User: The target is a SnoaL-like domain-containing protein.

Target sequence: MTGTPALLRDLADRAELSELVARHSVWVDEGFADTDRLFTADVEVSSPRGEAHGIAELDALVRKGHAVYARTLHTKGNLVIEIDGDTARVRAHDLAVFVIDDTTEAVAAGIHHYRARRTAEGWRFDRLVVSPVALTEALGRAR

Starting minibinder sequence: GEDDAYEYFVPDPDDPDGRPLAVIVYTDDDGETVEVELDDSFDQIAKVILRRLVRIARNGDEESRRVALAKIRRMIRIYRQ

The predicted pose of the binder on its target:
């Protein structure tokens, strides 16, 4: 039977990891600030946008890819969190709106597969794989 | 009319047995024909939007075609910065 200190640790870790997933959405939607608060320096990312190895490549990749959008809104949910000591895996659904202008937007759905590591400053993601599921376009009036 | 946009496909040099790369063709603000490969430097959502806009610019009514072409030009200018 897990003792009270271990249970509190587990609950705290799950809360921190959930917050980190939410901060990933904020990071994307609000201009990619403070990447090192989310990701380890050696993070590995695979997404439809491409591959990135480490923070510098990740910063370059996401900024170029997102330059065309006036704004985005990413919503994460259905988190499944598996913790093994100082490592964790998180699987999350992502639903996002990508806005080009007042009459042009798209909605995309995907699955994010995170790996996280406990660092001296808290949990950070050290791997992310983005698996797209669907794109539903809403390009203003198309008819 | 004569400034219609269109697309064609080329083998992906990094994955020749996989899905081919779309190449979009359109007329820029200076009247020059531009060809752009929609490779991995483009966001995946942006590629889908661009290809949709190309279809509108090719097949839509006059106003829809003009608006779609303007949006293609704007999006590509941003990626070229």
């Amino acid at each position: 039977m897990t003792g009270t200190p271990a249970l509190l640790r587990d609950l705290a870790d799950r809360a921190e990891l959930s917050e980190l997933v939410a901060r990933h959405s904020v990071w994307v939607d609000e201009g990619f600030a403070d990447t090192d608060r989310l990701f380890t320096a050696d993070v590995e990312v695979s997404s439809p946008r491409g591959e990135a190895h480490g923070i510098a490549e990740l910063d370059a990749l996401v900024r170029k890819g997102h330059a065309v959008y006036a704004r985005t809104l990413h919503t994460k949910g259905n988190l499944v969190i598996e913790i093994d000591g100082d490592t964790a895996r998180v699987r999350a659904h992502d639903l996002a709106v990508f806005v080009i202008d007042d009459t042009t937007e798209a909605v995309a759905a995907g699955i994010h597969h995170y790996r996280a590591r406990r660092t001296a400053e808290g949990w950070r993601f050290d791997r992310l794989v983005v698996s797209p599921v669907a794109l539903t376009e809403a390009l203003g009036r198309a008819r | 009319g004569e400034d219609d946009a269109y697309e064609y496909f080329v083998p992906d040099p990094d994955d020749p047995d996989g899905r081919p790369l779309a190449v979009i063709v359109y007329t820029d603000d200076d009247g020059e024909t531009v060809e752009v490969e929609l490779d991995d430097s483009f966001d995946q959502i942006a590629k889908v939007i661009l290809r949709r806009l190309v279809r509108i610019a090719r097949n839509g009514d006059e106003e829809s075609r003009r608006v779609a072409l303007a949006k293609i030009r704007r999006m590509i200018r941003i990626y070229r910065q």

Reply: All structures and outcomes here are computed predictions, untested by experiment.

User: The first trial is R52F, in the binder's first helix. How does it fare?

Reply: It comes out behind the starting design in the prediction. Binder R52 lies against target E137 and forms a salt bridge with it. Phenylalanine cannot pair with that charge, a likely cost, though the variant's placement is too uncertain to read new contacts. The start remains the reference, the design to beat.

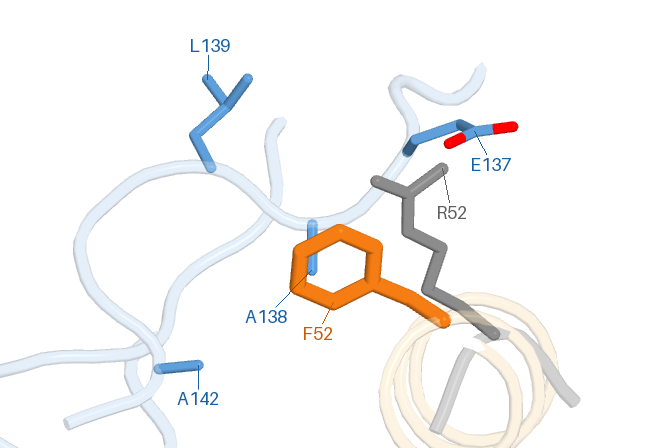
R52F near target E137, A138 and L139, with the old side chain gray, the new one orange and target residues blue. Dashes in these pictures mark polar contacts in a single prediction; some don't hold up in repeat predictions, and the text doesn't count them.

User: What about A46E, in the same helix?

Reply: The prediction puts it behind the reference. Binder A46 hydrogen-bonds through its backbone to target Y69, while the variant has no reliable pose. Glutamate keeps that backbone, so the trouble may be a charge beside the largely nonpolar target V68 and Y69.

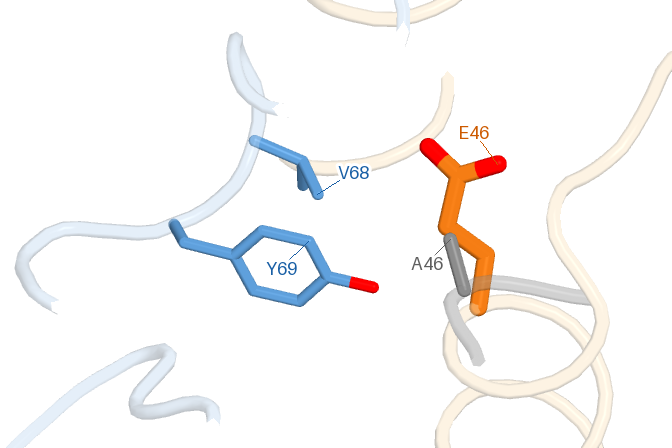
A46E beside target V68 and Y69.

User: And its neighbour, I45A?

Reply: This one comes out far ahead in the prediction and becomes the reference. Binder I45 touches target Y69, F98, A108 and L135, whereas alanine keeps only F98. Elsewhere, binder S41 gains a backbone hydrogen bond to target R49, and binder I49 reaches target E105. Binder D43 trades its salt bridge with target R49 for packing, and binder R52 loses its bridge to target E137. Perhaps isoleucine crowds this spot, and a smaller residue lets the helix settle better.

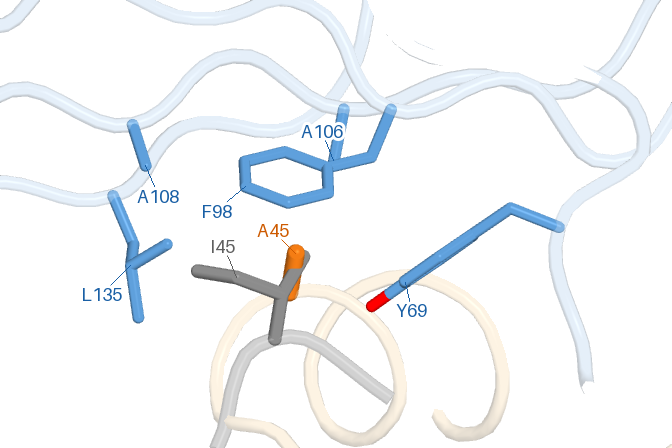
I45A among target Y69, F98, A108 and L135.

User: With A45 in place, what does R52H do?

Reply: It falls behind in the prediction. In the reference, binder R52 rests on target E137 and hydrogen-bonds to the backbone of target T103. Histidine contacts target A138 instead. There is no salt bridge to lose here, which suggests that arginine's reach and hydrogen bonding also matter.

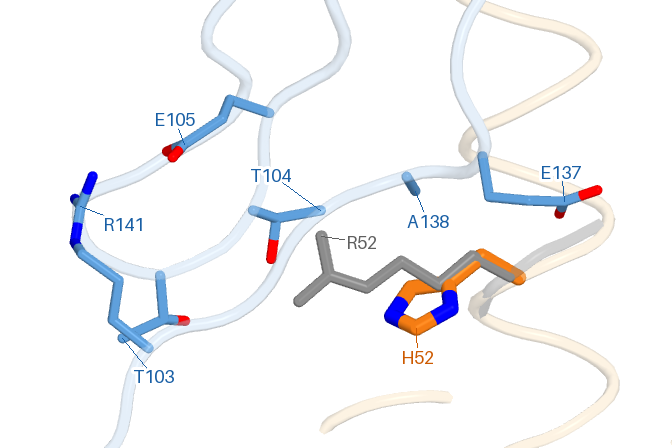
R52H with target T103, E137 and A138.

User: How about V48R, also in the first helix?

Reply: It lands far behind in the prediction. Binder V48 sits against target L135 and E137. Arginine might seem a partner for that glutamate, but the variant cannot be placed with confidence. Losing nonpolar contact with the leucine is a plausible cause.

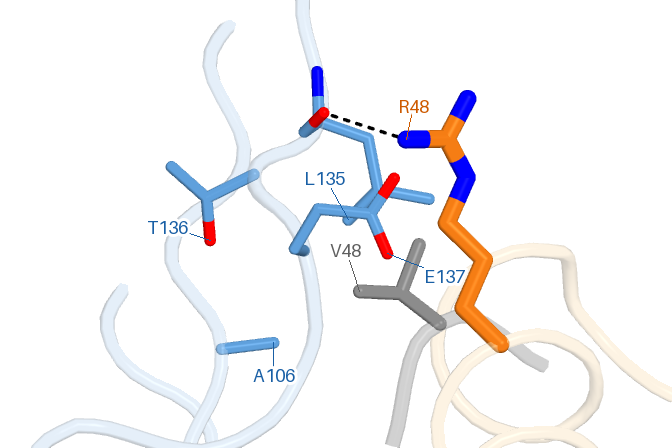
V48R near target A106, L135, T136 and E137.

User: Next is D43H + V48F, pairing that position with the loop before the helix.

Reply: The pair comes out ahead in the prediction, and both mutations join the reference. Binder H43 keeps aspartate's contacts with target R49 and Y69, including the hydrogen bond to the tyrosine, and adds target G65 and F98. Binder F48 stays on target L135 and exchanges E137 for A106 and T136. Binder R52 also regains its salt bridge to target E137. Both rings seem to cover more surface, but this trial cannot divide the credit.

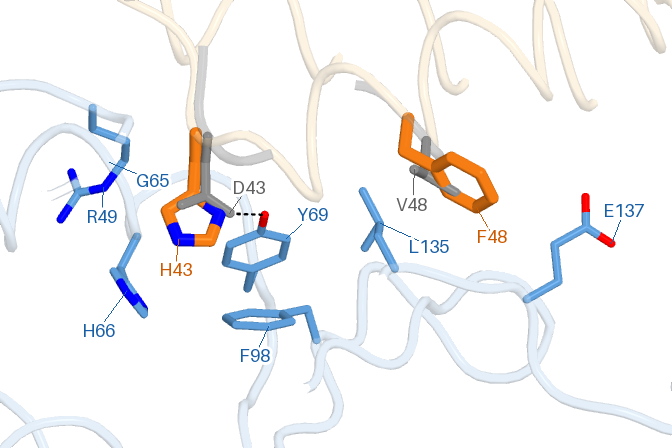
D43H + V48F with target R49, G65, Y69, F98 and L135.

User: What happens with D40E + A45M + R52P + K71R?

Reply: Together they come out far behind in the prediction, with no dependable pose. In the reference, binder D40 only grazes target P48 and R49, and binder A45 touches target F98. Binder R52 and K71 form salt bridges with target E137 and D101, respectively. Methionine may bring back crowding, and proline removes a charge and could distort the helix, but no single mutation can be blamed.

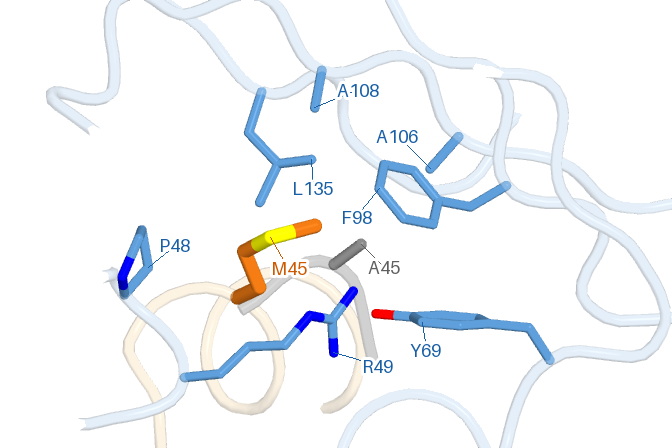
A45M among target Y69, F98, A108 and L135.

User: And H43D + I49L?

Reply: The prediction places this far behind the reference. Returning to aspartate at binder position 43 gives up target G65 and F98. Binder L49, in the first helix, touches the same target residues as isoleucine: I100, E105 and A106. The lost histidine contacts may matter, as may leucine's different branching, but the contacts alone do not explain so large a drop.

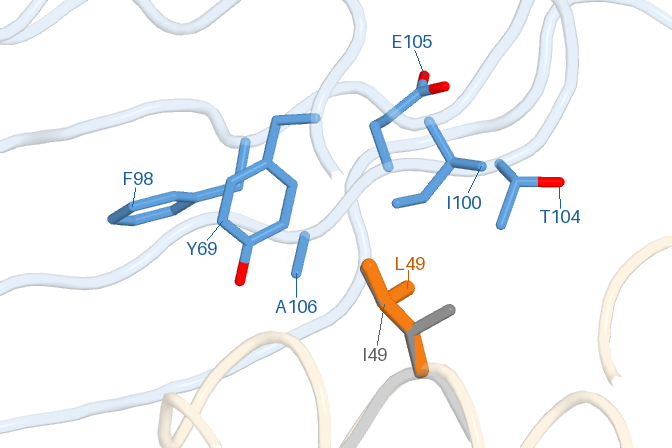
I49L beside target I100, E105 and A106.

User: In the binder's second helix, what does K71I do?

Reply: It drops far behind in the prediction. Binder K71 makes a salt bridge with target D101 and hydrogen bonds to target T103 and T104. Isoleucine's side chain can do neither, and the variant finds no convincing placement. This polar patch appears to need a charged hydrogen-bond donor.

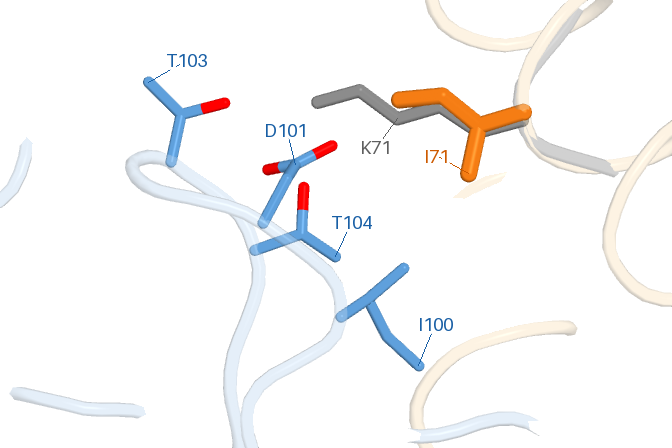
K71I, with the variant laid onto the reference's pose, near target D101, T103 and T104.

User: How does H43D + A46Y compare?

Reply: It comes out behind in the prediction. Binder Y46 keeps the backbone hydrogen bond to target Y69 and adds packing against target V68, Y69 and I100. However, binder D43 retains only target Y69, binder I78 leaves target A67, and binder Y79 loses target G65 and V68. Those losses may outweigh the new packing, though the two mutations' effects are not separated.

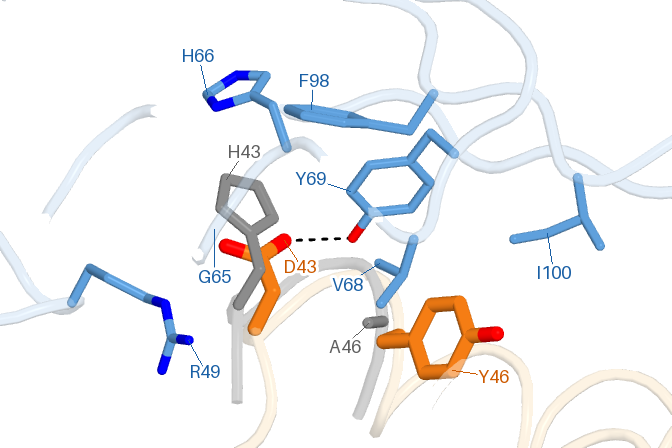
H43D + A46Y with target G65, V68, Y69, F98 and I100.

User: What about M75F, in the second helix?

Reply: In the prediction it ends up far behind. Binder M75 lies against target I100, while the phenylalanine variant has no trustworthy pose. Both residues are hydrophobic, so shape is the likelier issue: a flexible chain may fit where a rigid ring cannot.

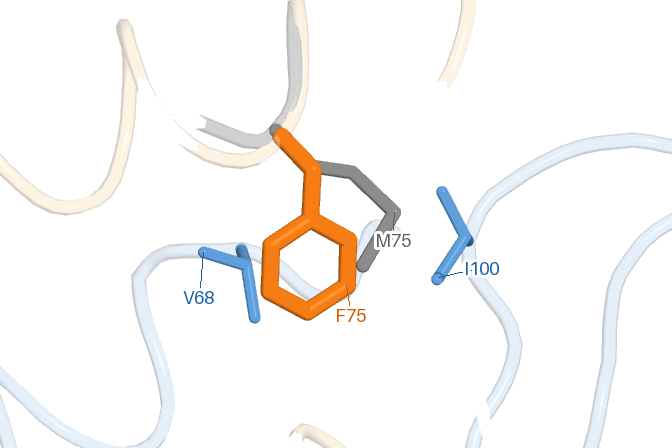
M75F beside target V68 and I100.

User: Next comes D40N + A45P + A46F + Y79Q.

Reply: This set comes out ahead in the prediction and is carried forward as the reference. Binder P45 keeps target F98 and adds L135. Proline is compact and often tolerated in a helix's first turn, where this one sits. Binder F46 adds packing on target V68 and keeps its backbone bond to target Y69.

In the second helix, binder Q79 gives up tyrosine's contacts with target G65 and V68, and its backbone hydrogen-bonds to target K64. Binder N40 stays marginal, and binder H43 loses target G65. The ring at binder position 46 may take over target V68 from position 79, but no mutation is tested alone.

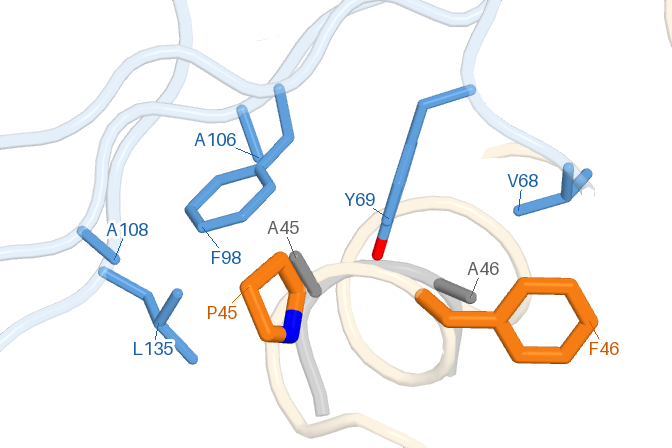
A45P + A46F with target V68, Y69, F98 and L135.

User: From there, what does H43M + S64Y give?

Reply: A design that comes out behind in the prediction. Binder M43 keeps target R49, Y69 and F98 and adds G65 and H66, but loses the hydrogen bond to Y69. In the second helix, binder S64 just brushes target R143, and its replacement makes no lasting contact. Binder Q79 gains a hydrogen bond to the backbone of target K64. Histidine's hydrogen bond may be worth more than extra packing, although S64Y could contribute.

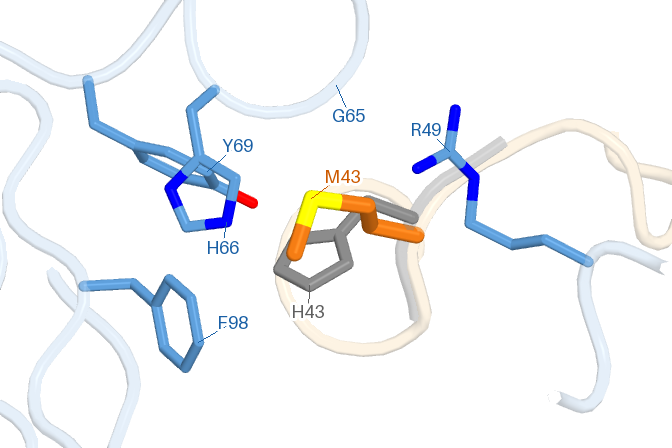
H43M among target R49, G65, H66, Y69 and F98.

User: And D4G, in a loop near the binder's N-terminus?

Reply: It comes out about level in the prediction, so the reference stays. Neither residue is in steady contact with the target, which fits the lack of change.

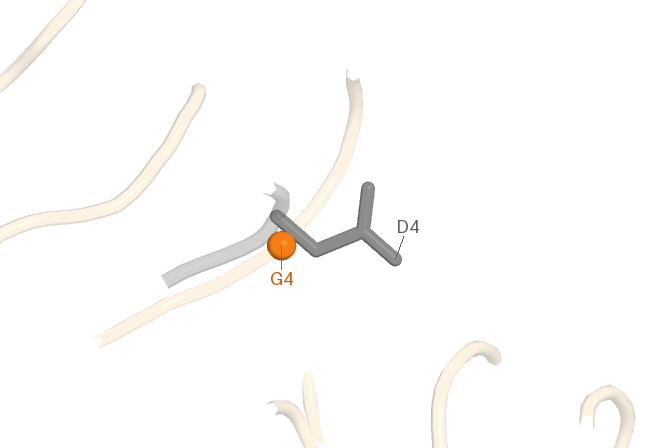
D4G, with no target residue close enough to draw.

User: What about E32L + H43D + P45A + R52A?

Reply: The prediction leaves that far behind, and its pose is uncertain. Binder E32, on a strand, has no stable target contact to lose. The other mutations remove the histidine against target R49, Y69 and F98, the proline against target F98 and L135, and the salt bridge to target E137. The losses plausibly add up, but their shares are unknown.

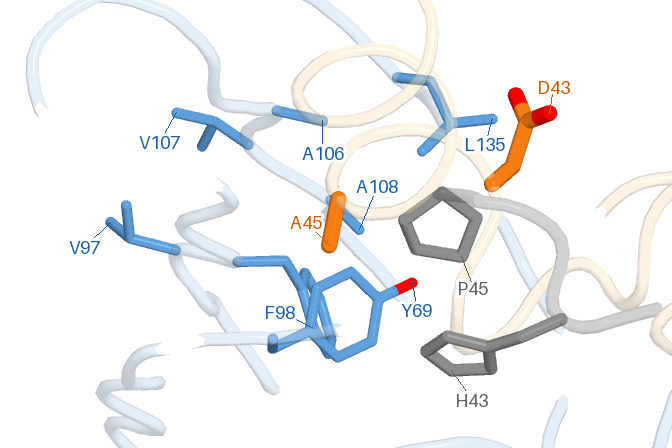
H43D + P45A, with the variant laid onto the reference's pose, near target Y69, F98 and L135.

User: How does N40D + P45D do?

Reply: It comes out far behind in the prediction, and the binder shifts position. Binder D45 leaves target F98, forming a salt bridge with target R49 and a hydrogen bond to target Y69. Binder H43 loses its own bond to that tyrosine and its contact with target F98, moving to target G65 and V68. Binder S41 loses its bond to target R49, and binder D40 only skims target K64. Since earlier references also carry D40, the likelier cause is the charge at position 45, whose new polar contacts seem to displace better ones.

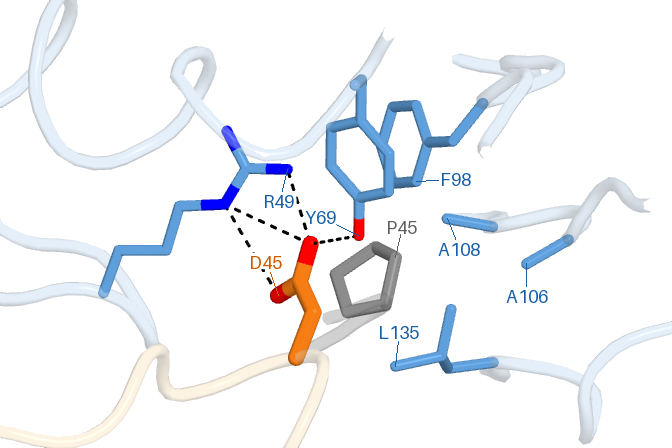
P45D with target R49, Y69, F98 and L135.

User: Which design is best overall, and what does this target want?

Reply: The best carries D40N + D43H + I45P + A46F + V48F + Y79Q. It comes out far ahead of the start in the prediction, with a confidently modelled interface.

Final sequence: GEDDAYEYFVPDPDDPDGRPLAVIVYTDDDGETVEVELDNSFHQPFKFILRRLVRIARNGDEESRRVALAKIRRMIRIQRQ

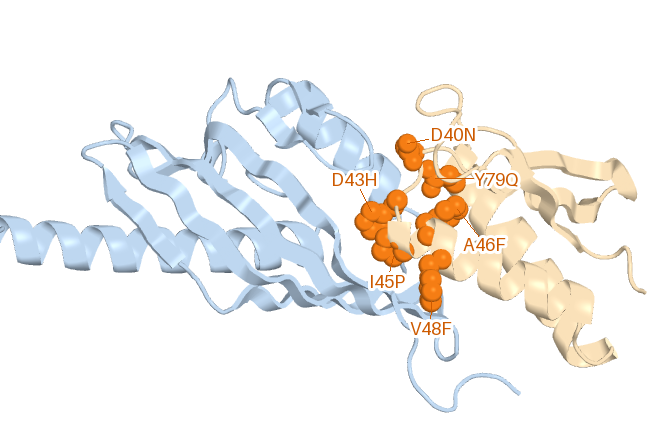
The final complex, with the target pale blue, the binder pale orange and side chains that differ from the start as orange spheres.

The predictions favor a closely fitted nonpolar centre. On the binder, that means compact alanine or proline at 45 against target F98, I49 and flexible M75 against target I100, F48 on target L135, and F46 on target V68. Support for P45, I49 and both phenylalanines comes only from combined mutations.

Around that centre, they favor polar partners: binder K71 for target D101, T103 and T104, binder R52 for target E137, and probably binder H43, which both packs against and hydrogen-bonds to target Y69. They disfavor replacing those partners, bulk at binder position 45, a rigid ring at 75, an acid at 46 and probably 45, and arginine at 48.